# Fitting a minibinder to an acyl carrier protein

The target is a bacterial acyl carrier protein: MTRDDIMEKVVEVLEDALGADPEDIVPAASLTADLDAESIDFLDIVFKLEQTFGFKVGQGELFPENMTDNEEWVQGDDITEAGMAMLQEKLPHVDLTPVIESKKVSKLAGIVTVDSIVNFVERKLDAAG

The starting binder has 94 residues: SEEEEIDEVIRELLRKIKDLREKIKERKENGEDDKESIKDTIEEIISLIEIIQEYLDKFKKSPNHNDYDENFFEQMIKYLRRLLKEQKKEYKSQ

Folding the sequences together gives this model.
């Protein structure tokens, strides 16, 4: 399955889950900031991806979980060196550049894009072989 | 099959939750934010929580029980309880 094939199917999942117009579901679009996704929508997206591609998505695997509860990772709005290493390990599908450069937790808002979803699916399908 | 049946239940519950969210949004947009309308919304949320909780309780006793599908039901209930808390606050402010 090519990246273009994955993109096409991801656009269909997001259109169905979010009610967004396909023209708005572009690679750089943020799921929360641009497409108005909420927590229940993330659950629906996970379910639809699993149905579409035949893999299972672990809790917190696709979207970042509440990391602000851990003082080792986060102190106020600042992400520690350990927190940064954890984000990079847990979210290899996400372009973390805004967070890496700022070291601010607030930059995690809206960090997951359509392209992040496509990257995630590619990595999952490659791991399955 | 039972796996397909569970997937259909999850799909239908997700649809019902999202329909309820849309109904709440439409009520606010139409200015239907009086105590009676909010009370109706609260009752709908509670009813759906009860439906999902009853299914979850039965599912936990099923030989096909697994933590993965259980987590979907638990997250649905968690979302609805947050929504319920918000609506109860709005009701008190009226």
């Amino acid at each position: 399955m090519t990246r273009d094939d994955i993109m096409e199917k991801v656009v269909e999942v997001l259109e169905d889950a979010l009610g967004a117009d396909p023209e708005d579901i572009v690679p750089a679009a943020s799921l929360t900031a641009d497409l108005d996704a909420e927590s229940i929508d993330f659950l629906d997206i996970v379910f639809k991806l699993e149905q579409t591609f035949g893999f299972k998505v672990g809790q917190g695997e696709l979207f970042p979980e509440n990391m602000t509860d851990n003082e080792e990772w986060v102190q106020g709005d600042d992400i520690t060196e350990a927190g940064m290493a954890m984000l990079q390990e847990k979210l290899p599908h996400v372009d973390l550049t805004p967070v890496i450069e700022s070291k601010k937790v607030s930059k995690l808002a809206g960090i997951v894009t359509v392209d992040s979803i496509v990257n995630f699916v590619e990595r999952k399908l490659d791991a399955a072989g | 099959s039972e796996e397909e049946e569970i997937d259909e239940v999850i799909r239908e519950l997700l649809r019902k939750i999202k329909d309820l969210r849309e109904k709440i949004k439409e009520r606010k947009e139409n200015g239907e934010d009086d105590k009676e309308s909010i009370k109706d919304t609260i009752e709908e949320i509670i009813s759906l929580i009860e439906i999902i909780q009853e299914y979850l309780d039965k599912f936990k006793k099923s030989p096909n029980h697994n933590d993965y599908d259980e987590n979907f039901f638990e997250q649905m209930i968690k979302y609805l309880r947050r929504l319920l808390k918000e609506q109860k606050k709005e009701y008190k402010s009226q």

The site centers on a target helix with a greasy strip (I40, L43, F47), bordered by acidic E38, D41, D44 and E50, with a loop beginning at K56 nearby. The binder meets it with helices 1 and 3. Every structure and outcome here is computed, not measured.

Each variant is built on and compared with the template, the best design so far. Replaced residues are always the binder's, and the residues they touch are the target's.

## 1. Positions 7, 14 and 79

This variant has D to R at position 7, L to Y at 14 and Y to D at 79. D7 touches F47 and Q51; L14 touches L43, D44 and F47; Y79 covers I40. What is the expected affinity change?

A large decrease. No reliable pose emerges, so individual effects are unknown.

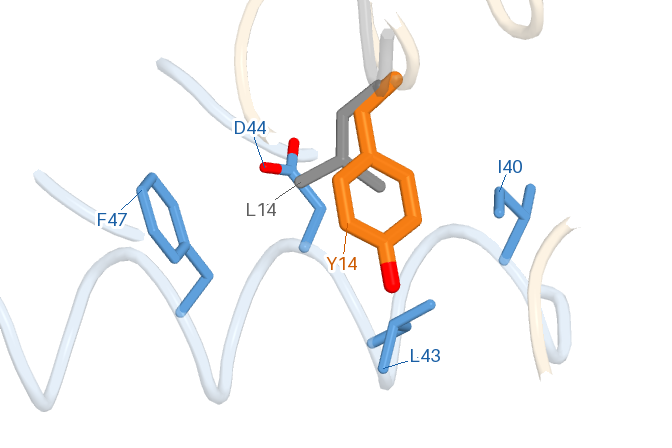
L to Y at 14 near target L43, D44 and F47, overlaid on the template's pose, with the old side chain gray, the new orange and the target blue. The close-ups each come from a single predicted structure, whose polar contacts are dashed; the text follows the consensus of the predictions, so the two can differ.

## 2. Position 72

How does binding shift, if at all, with F to K at position 72, where the ring rests on L43 and F47?

The prediction shifts upward, and this becomes the template. K72 keeps both contacts and adds a salt bridge to E50, while binder Y68 leaves E50 for V57 and G58. Lysine probably suits this border, offering carbons to the greasy strip and charge to the acid.

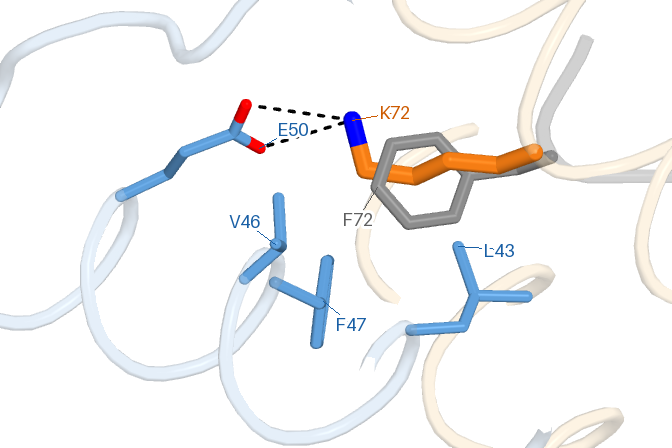
F to K at 72, with target L43, F47 and E50.

## 3. Position 68

Should we prioritize Y to F at position 68, which lies against K56, V57 and G58?

No particular reason: predicted binding is about unchanged, and the template stays. Phenylalanine makes the same contacts, suggesting the hydroxyl is dispensable.

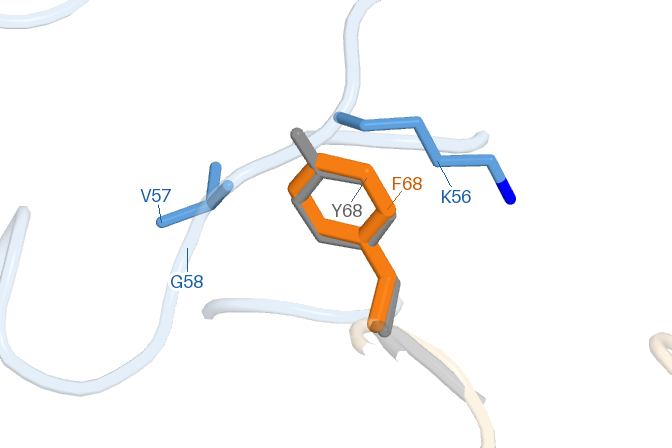
Y to F at 68, with target K56, V57 and G58.

## 4. Position 21

What should we expect from R to Y at position 21, where arginine forms salt bridges with E38 and D41?

A large decrease in predicted affinity. Tyrosine leans on E38 but loses both bridges, so this acidic corner appears to want positive charge.

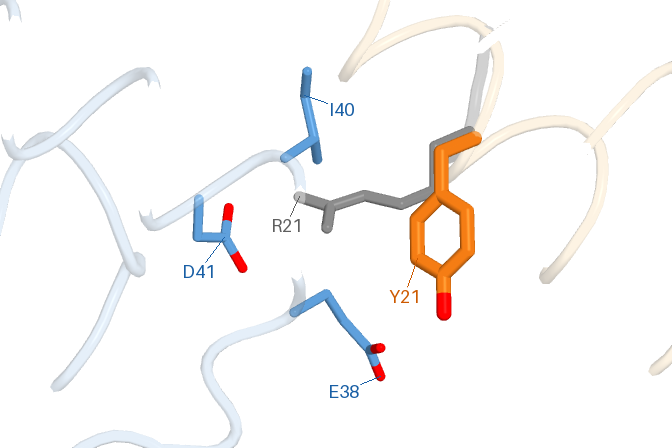
R to Y at 21, with target E38 and D41.

## 5. Position 76

Does binding shift with M to Y at position 76, where methionine only grazes L43?

The prediction shifts downward. Tyrosine packs against L43, but binder Y68 trades V57 and G58 for E50, and binder N71 trades packing on Q59 for a hydrogen bond. The ring may be unsettling helix 3.

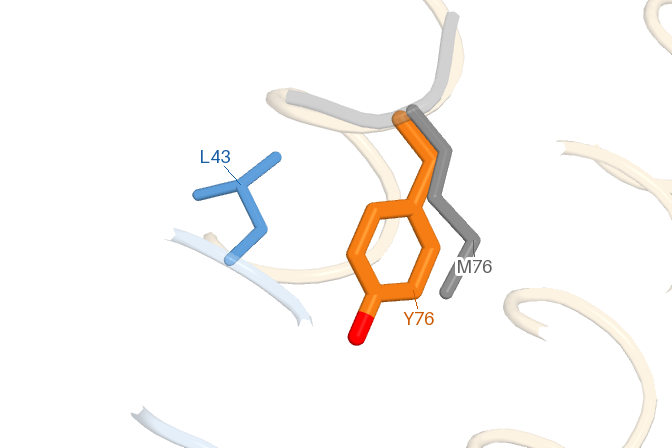
M to Y at 76, with target L43.

## 6. Positions 14, 79 and 82

Here we have L to H at position 14, Y to L at 79 and R to Y at 82. L14 sits on L43, D44 and F47, Y79 covers I40, and R82 brushes S39. Is this worth prioritizing?

No, predicted binding falls sharply, without a dependable pose. Polar histidine may suit the greasy strip poorly, though its effect is not isolated.

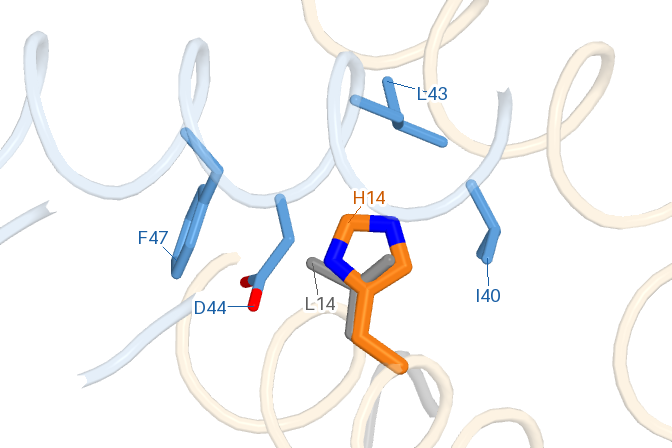
L to H at 14, overlaid on the template's pose, with target L43, D44 and F47.

## 7. Position 79

What is the expected affinity change for Y to S at position 79, the ring covering I40?

A large decrease. Serine hardly reaches I40, which suggests that covering this hydrophobic side chain matters.

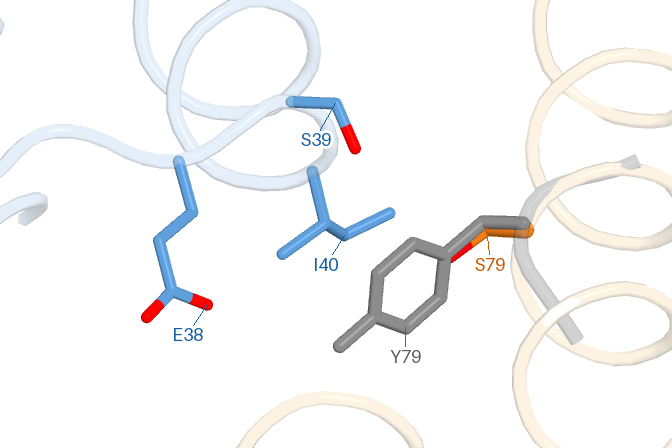
Y to S at 79, with target E38, S39 and I40.

## 8. Positions 10, 18 and 21

The replacements are I to M at position 10, K to E at 18 and R to I at 21. I10 touches F47, K18 bonds to D41, D44 and the backbone of target A17, and R21 bridges E38 and D41. How does binding shift?

Steeply downward in the prediction, with no trustworthy pose. Removing two positive charges and adding a negative one beside acids is a plausible cause.

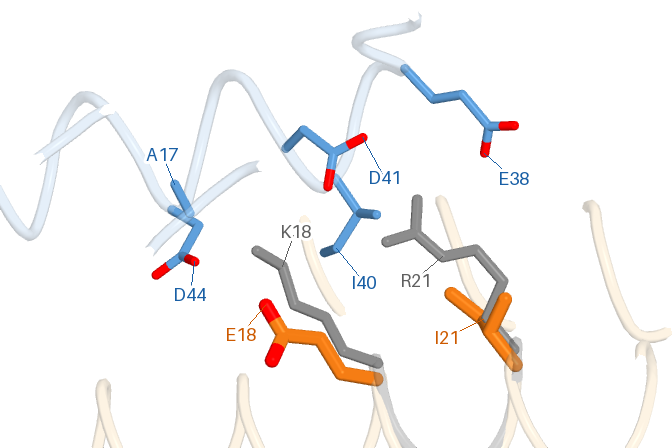
K to E at 18 and R to I at 21, overlaid on the template's pose, with target E38, D41 and D44.

## 9. Positions 69, 71 and 72

Take D to K at position 69, N to Y at 71 and K to R at 72. D69 skims K56, N71 rests on Q59, and K72 touches L43, F47 and E50. Should we prioritize it?

No, predicted binding drops heavily. K69 has no stable partner, Y71 adds E65, and R72 keeps L43 and E50 but loses F47. Binder R11 also loses Q51, and L14 loses D44. These losses may add up.

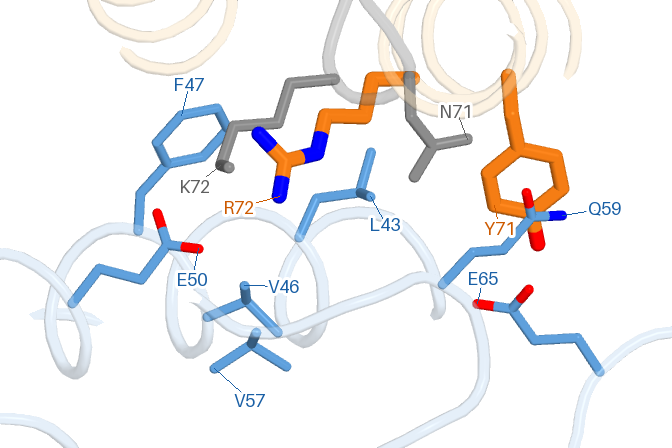
K to R at 72 and N to Y at 71, with target L43, F47, E50, Q59 and E65.

## 10. Positions 10, 21 and 68

This variant has I to T at position 10, R to P at 21 and Y to F at 68. The old residues touch F47, the E38/D41 pair and the K56 loop, respectively. What affinity change is expected?

A large decrease. T10 and F68 keep their partners, but P21 has none. Proline, uncharged and awkward in helices, is the likeliest cause.

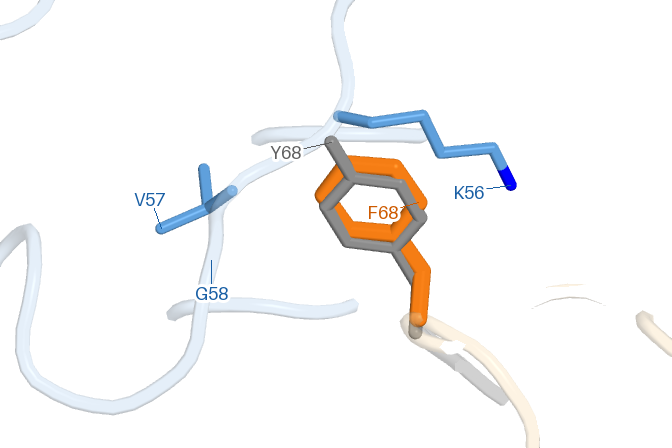
Y to F at 68, with target K56, V57 and G58.

## 11. Positions 14, 68 and 75

Now come L to I at position 14, Y to F at 68 and Q to G at 75. L14 touches L43, D44 and F47, Y68 the K56 loop, and Q75 L43. Which way does binding move?

Upward in the prediction, giving a new template. I14 and F68 keep the same partners, and G75 scarcely touches L43. Binder M76 now packs against L43, and Y79 hydrogen-bonds to E38. Glycine may let helix 3 settle closer, but isoleucine could also contribute.

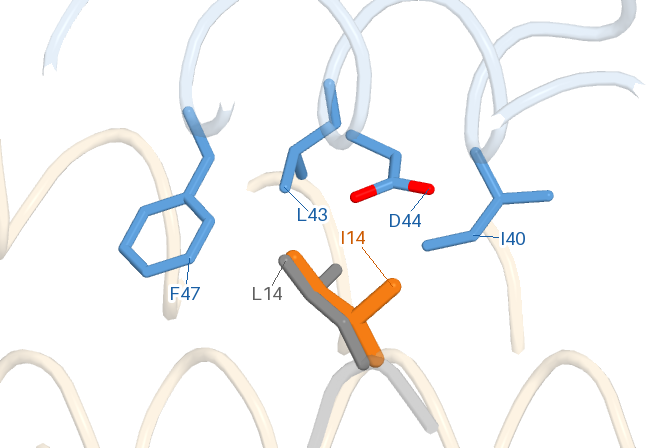
L to I at 14, with target L43, D44 and F47.

## 12. Positions 21, 69 and 79

Consider R to E at position 21, D to G at 69 and Y to R at 79. R21 bridges E38 and D41, D69 skims K56, and Y79 touches E38 and I40. Does this deserve priority?

No, predicted binding falls sharply. The pose changes, and none of the new residues holds a lasting contact. Repulsion between binder E21 and the target's acids may contribute.

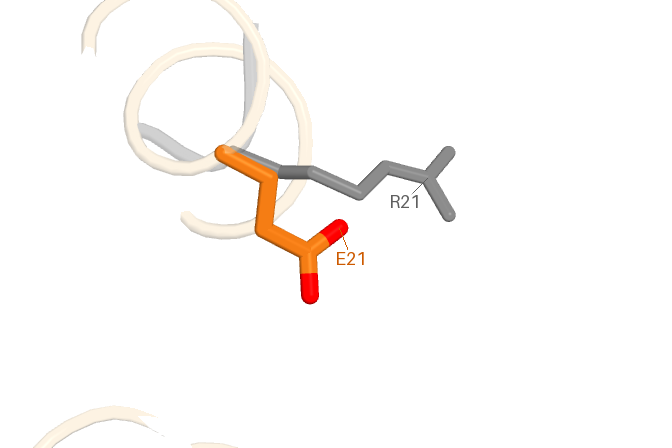
R to E at 21, with the old binder overlaid on the new pose and no target residue close enough to draw.

## 13. Positions 21, 71 and 79

This variant has R to K at position 21, N to Q at 71 and Y to S at 79. R21 pairs with E38 and D41, N71 touches Q59, and Y79 meets E38 and I40. What is the expected affinity change?

A large decrease. K21 keeps E38 and touches I40 but loses D41, and Q71 bonds to Q59's backbone. S79 only brushes S39 and I40, and binder M76 leaves L43. Serine is a suspect, given variant 7.

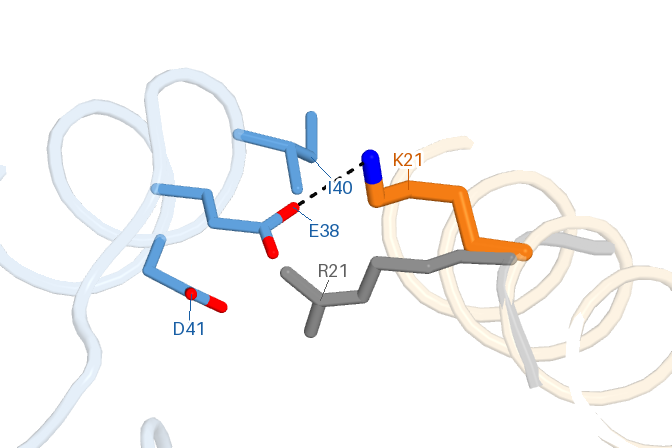
R to K at 21, with target E38, I40 and D41.

## 14. Positions 17, 75 and 76

Here are I to V at position 17, G to S at 75 and M to F at 76. I17 rests on I40, G75 grazes L43, and M76 packs against L43. How does binding shift?

The prediction shifts downward. V17 and S75 keep their partners and F76 adds I40, but binder Y79 loses its bond to E38. As in variant 5, a ring at 76 may disturb its neighbors.

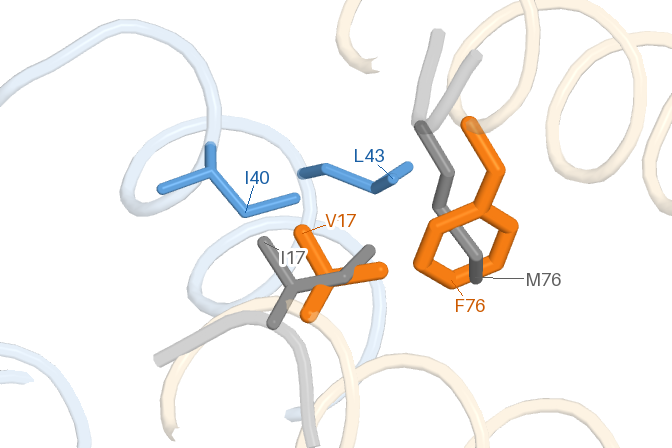
M to F at 76 and I to V at 17, with target I40 and L43.

## 15. Position 28

Should we prioritize K to E at position 28, which has no consistent target partner?

No particular reason: predicted binding holds about level, and the template stays. Glutamate also finds no partner, so charge seems to matter little here.

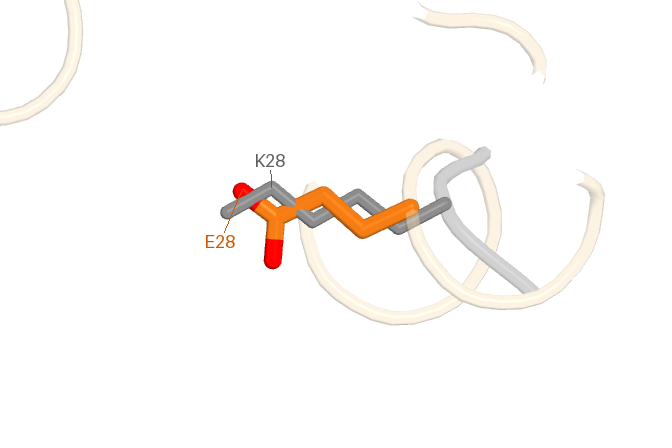
K to E at 28, with no target residue close enough to draw.

## 16. Positions 11, 17 and 79

The replacements are R to I at position 11, I to Y at 17 and Y to F at 79. R11 touches F47 and Q51, I17 touches I40, and Y79 meets I40 and E38. What affinity change is expected?

A large decrease, with no reliable pose. Lost hydrogen bonds to Q51 and E38, or crowding at I40, could be responsible.

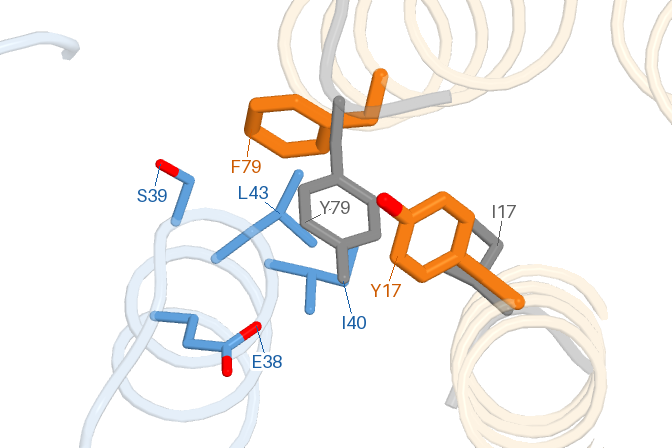
Y to F at 79 and I to Y at 17, with target E38, I40 and L43.

## 17. Position 68

Does binding shift with F to Y at position 68, the ring against K56, V57 and G58?

Not appreciably in the prediction, so the template stays. The contacts persist, suggesting that variant 11 owes its gain to position 14, position 75 or both.

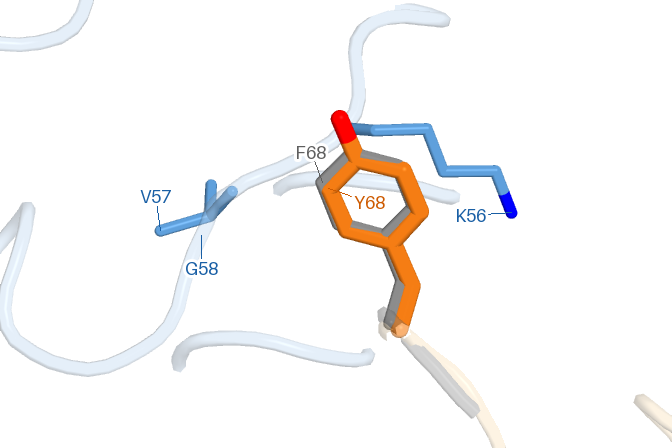
F to Y at 68, with target K56, V57 and G58.

## 18. Positions 10, 11 and 21

Take I to T at position 10, R to V at 11 and R to K at 21. I10 and R11 rest on F47, R11 bonds to Q51, and R21 bridges E38 and D41. Should we prioritize it?

No, predicted binding falls sharply. K21 keeps both bridges, and T10 and V11 still touch F47. The bond to Q51 is gone, but the contacts do not fully explain so large a drop.

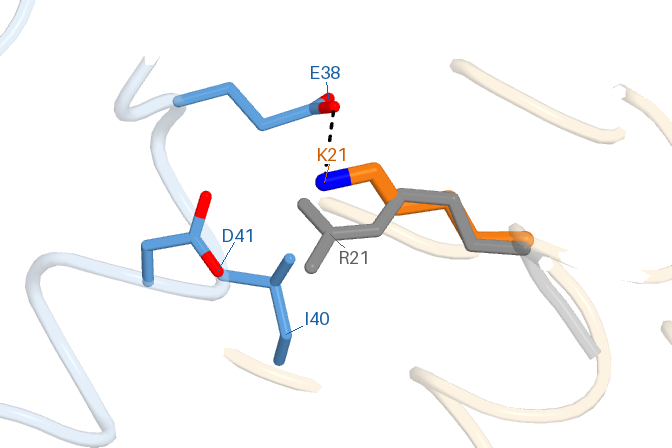
R to K at 21, with target E38, I40 and D41.

## What this target wants

The best design is variant 11, carrying I14, F68, K72 and G75, with a confidently modelled interface and predicted binding far above the start: SEEEEIDEVIRELIRKIKDLREKIKERKENGEDDKESIKDTIEEIISLIEIIQEYLDKFKKSPNHNDFDENKFEGMIKYLRRLLKEQKKEYKSQ

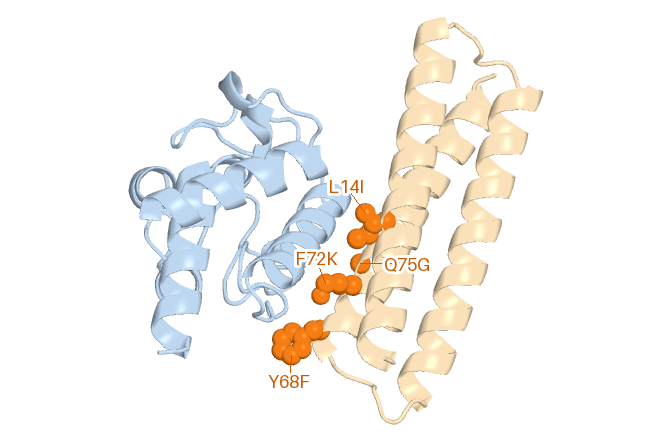
The final complex, target pale blue and binder pale orange, with side chains that differ from the start as orange spheres.

The predictions favor a hydrophobic center with positive edges. Binder I10, I14, I17, M76 and Y79 cover the target's I40, L43 and F47. Binder K18 and R21 meet the acidic E38, D41 and D44, while K72 both packs against the strip and pairs with E50. Binder D7 and R11 hydrogen-bond to Q51, and either phenylalanine or tyrosine at 68 suits the K56 loop. Isoleucine at 14 and glycine at 75 are favored together, though neither is tested alone.

The predictions argue against giving up the positive charge at 21, shrinking 79 to serine or placing an aromatic ring at 76.